Designing a minibinder against a peptidase M23 domain-containing protein

The target is a peptidase M23 domain-containing protein from Gemmatimonadota.

Target sequence: MGAVATIPSVWPLTESGVITQGLLQGVGGQHPGLDIAVSTDSYIRAAGGGRVVEVGTDEVYGLFVVIEHREGYSTVYAHTSAQMVEQGQQVREREVIALSGSSGQSTAPHLHFEVHLNGNPVDPLTMVEQPN

Starting minibinder: MSEEERDIEAIVRSVAGRPGTSPILAKLRLEALLSAFAEAVRGEEGRRRFELAKRAVLRQLRRYPPEIQRAVRRFIERQERRLRRR

Structure prediction before any mutation:
Amino acid sequence: MGAVATIPSVWPLTESGVITQGLLQGVGGQHPGLDIAVSTDSYIRAAGGGRVVEVGTDEVYGLFVVIEHREGYSTVYAHTSAQMVEQGQQVREREVIALSGSSGQSTAPHLHFEVHLNGNPVDPLTMVEQPN
Amino acid sequence: MSEEERDIEAIVRSVAGRPGTSPILAKLRLEALLSAFAEAVRGEEGRRRFELAKRAVLRQLRRYPPEIQRAVRRFIERQERRLRRR
Repeated sequence: MGAVATIPSVWPLTESGVITQGLLQGVGGQHPGLDIAVSTDSYIRAAGGGRVVEVGTDEVYGLFVVIEHREGYSTVYAHTSAQMVEQGQQVREREVIALSGSSGQSTAPHLHFEVHLNGNPVDPLTMVEQPN
Repeated sequence: MSEEERDIEAIVRSVAGRPGTSPILAKLRLEALLSAFAEAVRGEEGRRRFELAKRAVLRQLRRYPPEIQRAVRRFIERQERRLRRR
């Protein structure tokens, strides 16, 4: 069964992790997503089905993945230690796409996770639920 | 150019002005920054700051592919429409 695009709805890690910073929190109130502390090399999963539009490297975000979903949603997964998908690849929700790390401008192992709707950052905690 | 305008331009450059920044990531960062300025609009001063941010973003945007430029311009138009309804 092939990949089907969905709206982001699934926690992006196989583990709960610890939320350390949320949308617009932190210094200057400009944080564009959610920071989740988790040990290096933890599995990162697609929060929804979609198409990988970028697998790249950035000075700030480090090794990152961007996925486009249904209805104008996009997700960003940053500070990874390894990317396990390619640009253009279709992915299912919950599919492992990367391993967590501390690449780029990161002081400790964590996932930086963003959800955007038509370009606007959305609080990921309104879309996905941290497991117990 | 005022000191405030220089400060806003420096902020915009810091999020999307570096060589080698991915076009898709730059788009997302510039849109997030504009969203923050739009949410902060209170009265005439807030609108002026949004206009300064818009101009700075449009200057940085010229470095990116046409499809990225079109997407961010459409985003700006949506933000401006929302601000007019307030």

All structures and binding changes described here are the predictions of a computational model, not experimental observations.

Candidate 1. E31R+A32S+A36Y is disfavored by the calculation, and the starting design remains the parent. In the parent's second helix, Glu31 rests against target Gly119, Ala32 against Pro121, and Ala36 just reaches Gln30. The candidate cannot be placed on the target with confidence, so its contacts are unknown, and the effects of the charge reversal, the hydroxyl and the bulky ring cannot be separated.

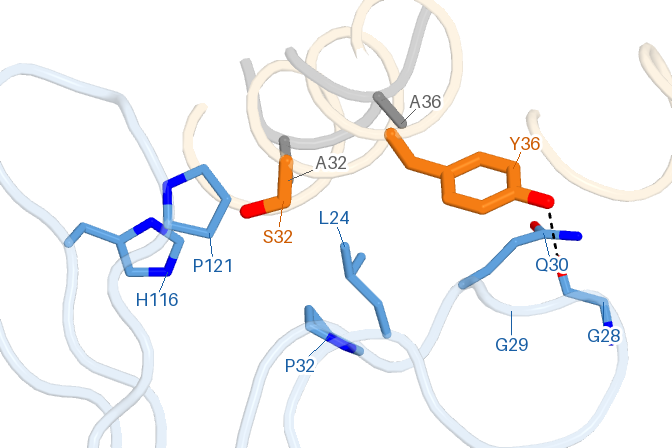
A32S and A36Y near target Gln30, Pro32 and Pro121, with old side chains in gray, new ones in orange and target residues in blue. Only one of the repeated predictions is pictured each time, with dashes for its possible hydrogen bonds; the text counts only contacts that most of the models share.

Candidate 2. L25F is predicted to weaken binding greatly. Binder Leu25, in helix 2, lies against target Asp58, Tyr61 and Phe64, and with phenylalanine there no reliable binding mode emerges. An aromatic ring might seem a natural partner for two others, but the site probably lacks room for a larger, more rigid side chain.

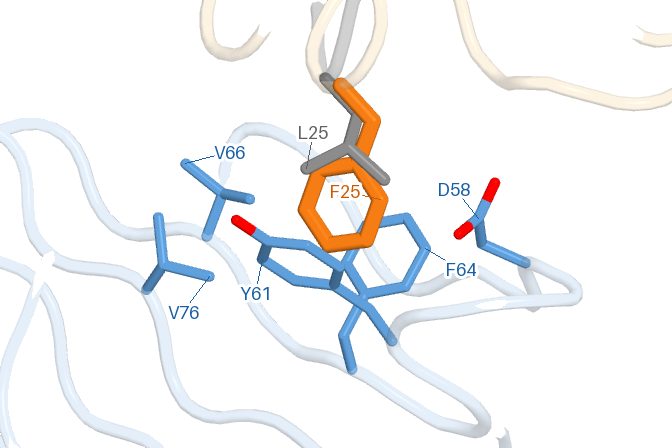
L25F beside target Asp58, Tyr61 and Phe64.

Candidate 3. R18L leaves predicted binding about the same and is not kept. Arg18, in a binder loop, forms a salt bridge with target Glu59, whereas leucine only grazes Glu59 and Val60. Binder Ser22 meanwhile gains contact with target Phe64. Either the salt bridge contributes little, as is common on a solvated surface, or the new packing offsets its loss.

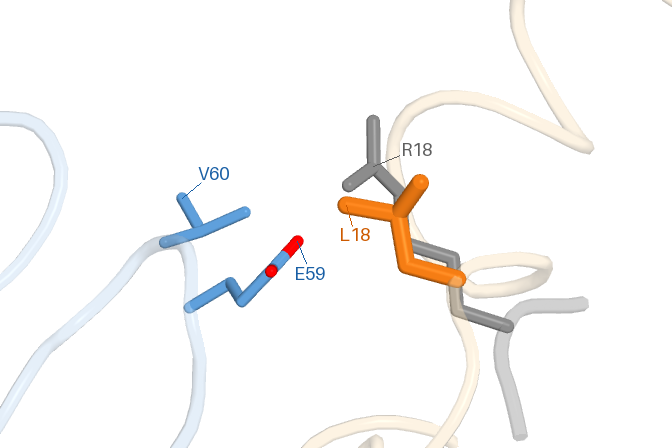
R18L beside target Glu59 and Val60.

Candidate 4. L28Y gives a much poorer predicted binder. Leu28, in binder helix 2, sits against His116 on a target strand, and the tyrosine variant has no dependable modelled position. The likely difficulty is fitting a long, polar-tipped ring where a compact aliphatic group meets the sheet.

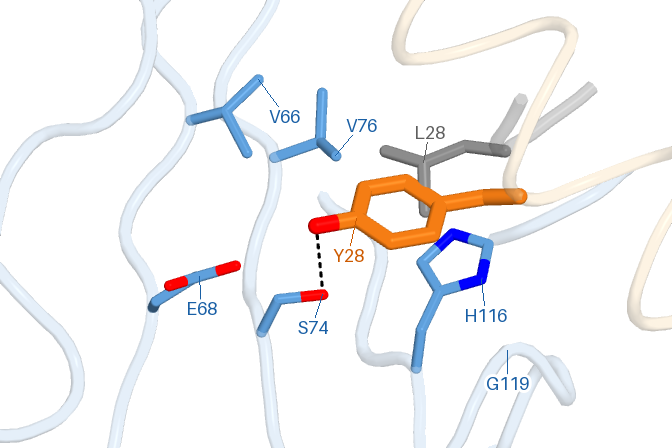
L28Y among target Val66, Val76 and His116.

Candidate 5. I11R+I24V+L25A is strongly favored by the calculation and becomes the parent. In binder helix 1, Ile11 has no steady partner, but Arg11 hydrogen-bonds to target Gln30. In helix 2, Val24 keeps target Glu54 and gives up Val53, while Ala25 keeps Tyr61 and Phe64 and gives up Asp58. Binder Leu28 and Arg29 now reach target Val66 and Val60, respectively, and binder Arg18 adds a backbone hydrogen bond with Glu59, although binder Glu31 eases away from Gly119. Smaller side chains may let the helix settle closer, but no one mutation can be given the credit.

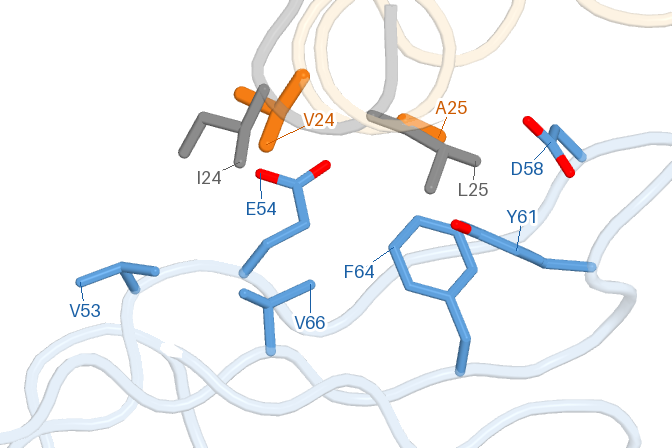
L25A and I24V near target Val53, Glu54, Asp58, Tyr61 and Phe64.

Candidate 6. E31Q is predicted to be harmless but no help, and the parent stands. Glutamate and glutamine at this helix 2 position both only brush target Gly119, which suggests that the negative charge matters little.

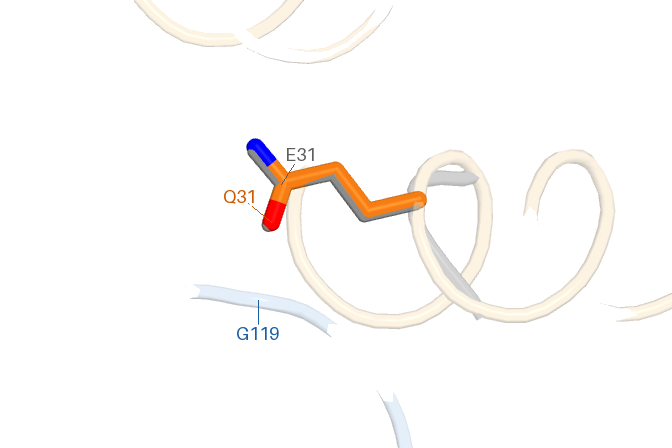
E31Q beside target Gly119.

Candidate 7. With A36H, the design is expected to be a far weaker binder. Ala36, in helix 2 of this parent, fits against Gln30 in a target loop. The variant yields no trustworthy complex, plausibly because an imidazole ring crowds a space suited to a methyl group.

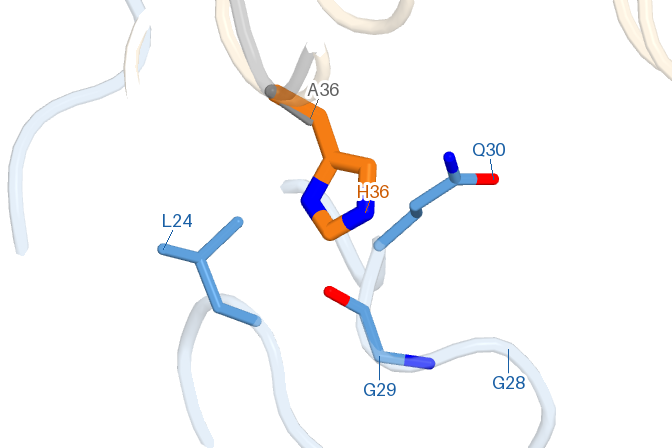
A36H overlaid on the parent's pose, near target Gly29 and Gln30.

Candidate 8. R18L, now combined with the mutations of candidate 5, is predicted to strengthen binding, and this design becomes the parent. Leu18 gives up the arginine's salt bridge and backbone hydrogen bond with target Glu59 but still lies against that residue. Binder Ser22 gains a backbone hydrogen bond with target Asp58, and binder Glu31 regains its contact with Gly119. The same mutation is neutral in candidate 3, so its value appears to depend on how the surrounding residues seat the loop.

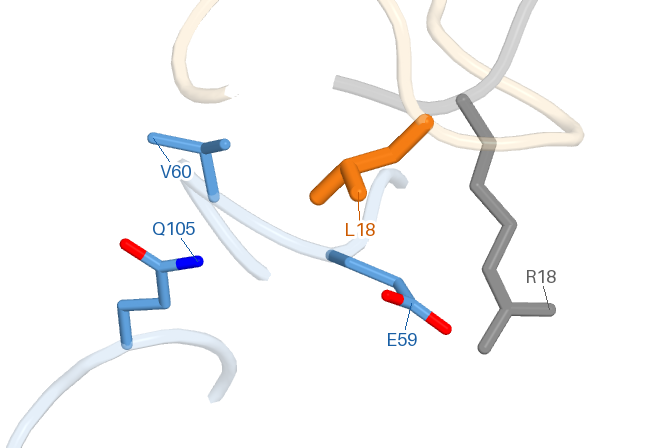
R18L near target Glu59, Val60 and Gln105.

Candidate 9. S22M is predicted to be very harmful. From its binder loop, Ser22 hydrogen-bonds to target Glu54, makes a backbone hydrogen bond with Asp58 and touches Phe64. The candidate cannot be positioned reliably. Methionine has no hydroxyl and is much longer, so it probably both removes a polar link and disturbs a snug fit.

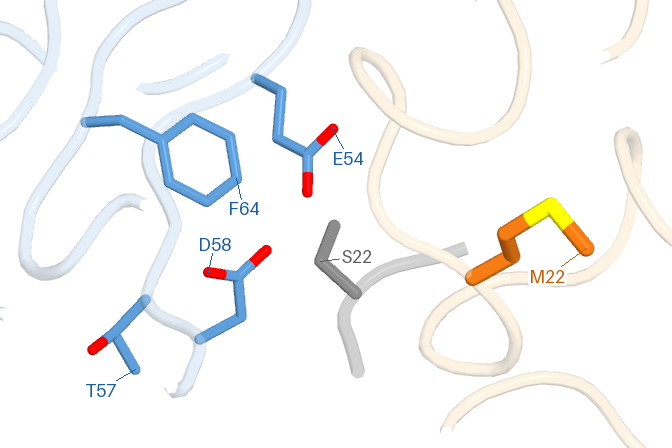
S22M among target Glu54, Thr57, Asp58 and Phe64.

Candidate 10. R11E+V24T+F75M is heavily disfavored by the calculation. Binder Thr24 adds a hydrogen bond to target Glu54, but Glu11 loses the arginine's hydrogen bond to Gln30 and scarcely reaches it. In binder helix 4, Phe75 covers target Gly119 and Asn120, whereas Met75 only skims that loop, and the hydrogen bond from binder Ser35 to Asn120 disappears. These losses seem to outweigh the new bond, though their individual costs are unknown.

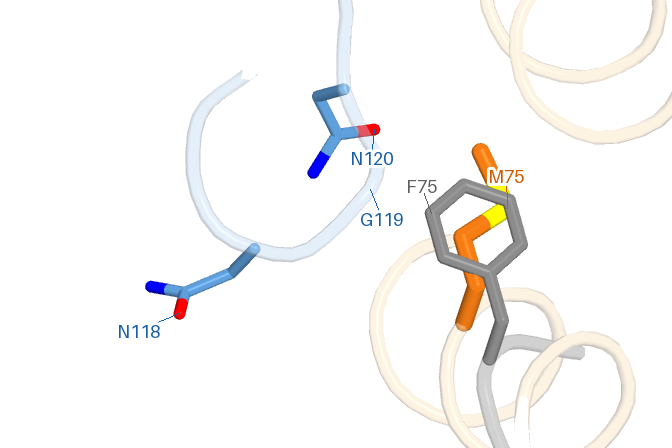
F75M beside target Asn118, Gly119 and Asn120.

Candidate 11. A32Y is predicted to weaken binding sharply. The methyl group of Ala32, in binder helix 2, meets the ring of target Pro121. Tyrosine often stacks well on proline, but here no convincing complex forms, suggesting that the helix passes too close to admit it.

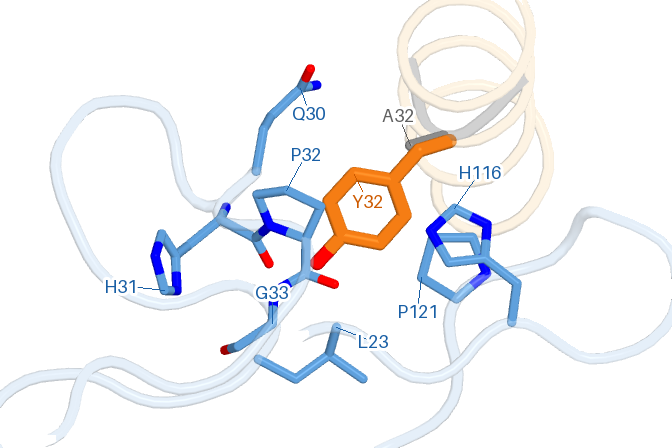
A32Y overlaid on the parent's pose, near target Pro32, His116 and Pro121.

Candidate 12. L18Y+V24Y+S35K is a far poorer predicted binder. In the parent, Leu18 and Val24 lean on target Glu59 and Glu54, and Ser35 in helix 2 hydrogen-bonds to target Asn120. All three replacements are larger, so crowding is plausible, but the candidate's placement is too uncertain to show which is responsible.

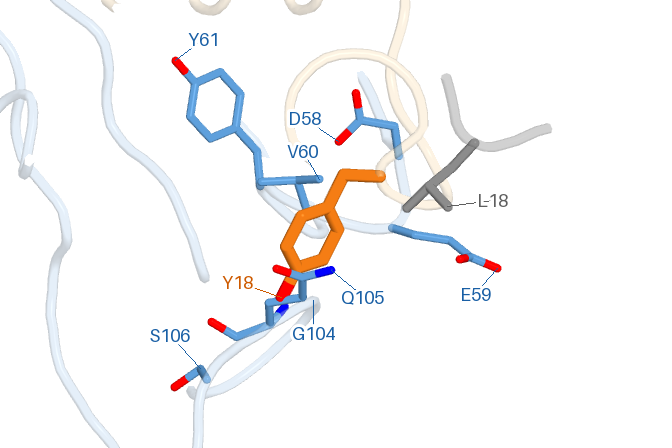
L18Y overlaid on the parent's pose, near target Glu59, Val60 and Gln105.

Candidate 13. The calculation strongly disfavors E31P. Binder Glu31 contacts target Gly119, and the proline variant finds no well-defined position. Because glutamine is tolerated here in candidate 6, lost charge is an unlikely cause. Proline lacks the amide hydrogen needed within a helix and probably distorts helix 2, which carries much of the interface.

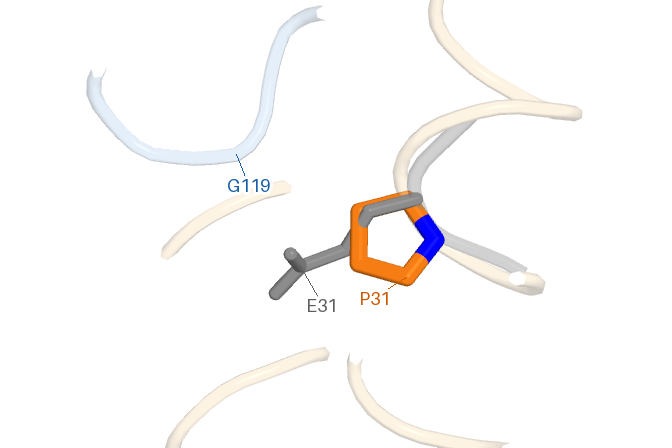
E31P overlaid on the parent's pose, beside target Gly119.

Candidate 14. R29Q is expected to make a much weaker binder. Arg29, in binder helix 2, forms a salt bridge with target Asp58 while lying along Val60 and Tyr61. No reliable complex is obtained with glutamine, which is neutral and shorter and presumably cannot supply the same combination of charge and packing.

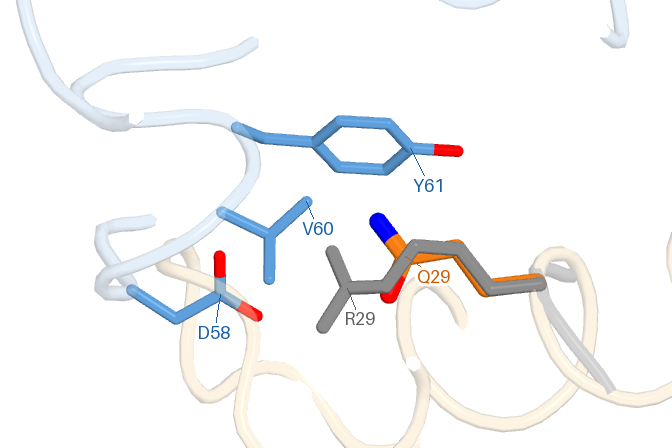
R29Q overlaid on the parent's pose, near target Asp58, Val60 and Tyr61.

Candidate 15. A25I is predicted to be severely harmful. Binder Ala25 nestles against target Tyr61 and Phe64, and the isoleucine variant has no assured binding mode. Leucine is accommodated here in the starting design, so size alone may not explain the result. Isoleucine branches next to the backbone and may put bulk just where the helix approaches the two rings.

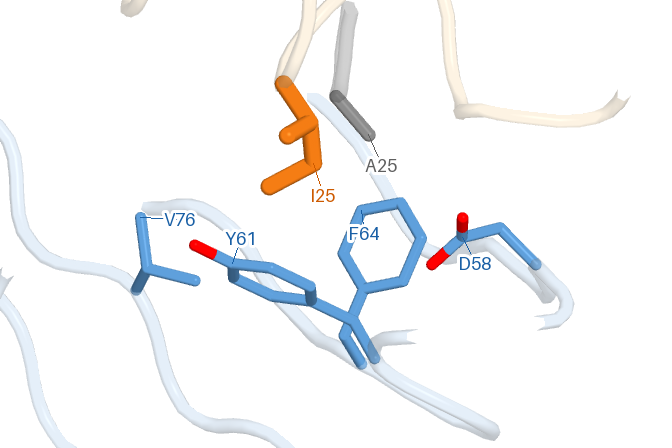
A25I beside target Asp58, Tyr61 and Phe64.

Candidate 16. V24K+L33E+F37Q is predicted to weaken binding greatly. All three sites are in binder helix 2, where Val24 rests on target Glu54, and Leu33 and Phe37 make only glancing contact with Gln30. Lysine could in principle pair with Glu54, but the candidate cannot be placed with any certainty. Making three hydrophobic residues polar may undermine the binder's own fold.

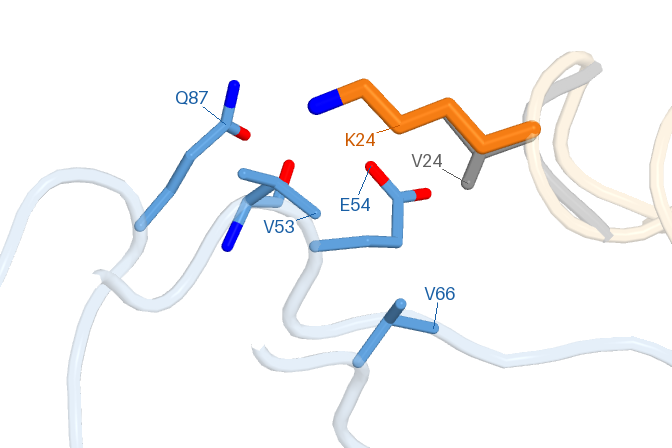
V24K overlaid on the parent's pose, near target Val53, Glu54 and Val66.

Candidate 17. L33K+R78M+R82P is a much poorer predicted binder, leaving the parent in place. Binder Leu33 hardly meets target Gln30, but in helix 4, Arg78 hydrogen-bonds to the backbone of target Asn118, and Arg82 bonds to Asn120. No dependable complex results. Removal of both donor side chains, a proline in the helix and a new charge at position 33 could each contribute.

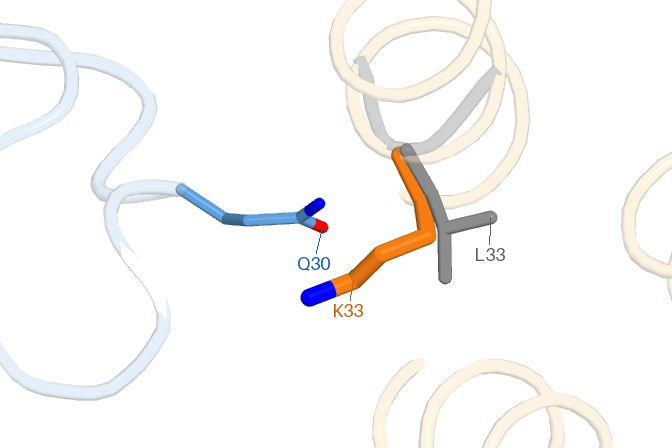
L33K overlaid on the parent's pose, beside target Gln30.

The best design overall is candidate 8, which carries I11R+R18L+I24V+L25A. It is a far better predicted binder than the starting design, and its interface is modelled with confidence.

Final sequence: MSEEERDIEARVRSVAGLPGTSPVAAKLRLEALLSAFAEAVRGEEGRRRFELAKRAVLRQLRRYPPEIQRAVRRFIERQERRLRRR

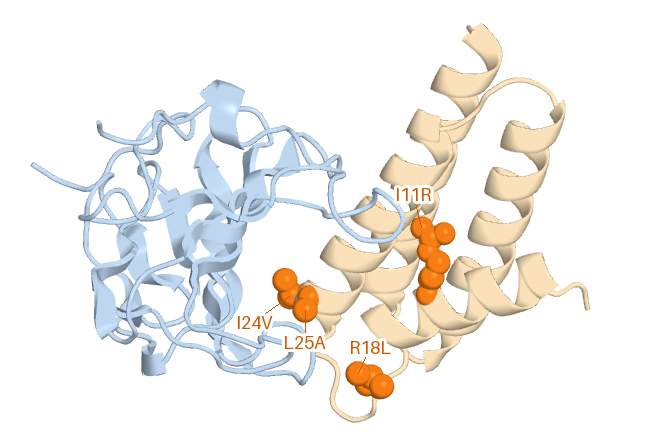
The whole final complex, with the target in pale blue, the binder in pale orange and the side chains that differ from the start as orange spheres.

The predictions favor a binder whose second helix presents compact side chains to the target: Ala25 against Tyr61 and Phe64, Leu28 against Val66 and His116, Ala32 against Pro121, and Ala36 against Gln30. They also favor two polar anchors, a small hydrogen-bonding Ser22 for target Glu54 and Asp58, and a long, positive Arg29 for Asp58. Leucine is preferred to arginine at binder position 18, but only once Arg11 (reaching target Gln30), Val24 (beside Glu54) and Ala25 are present, a set whose predicted benefit is collective. The target loop from Asn118 to Asn120 receives the ring of binder Phe75 and hydrogen bonds from Ser35, Arg78, Gln79 and Arg82, although none of these is tested alone.

The predictions disfavor aromatic bulk at binder positions 25, 28, 32 and 36, isoleucine at 25, methionine at 22, glutamine in place of Arg29, and proline at position 31 within the central helix.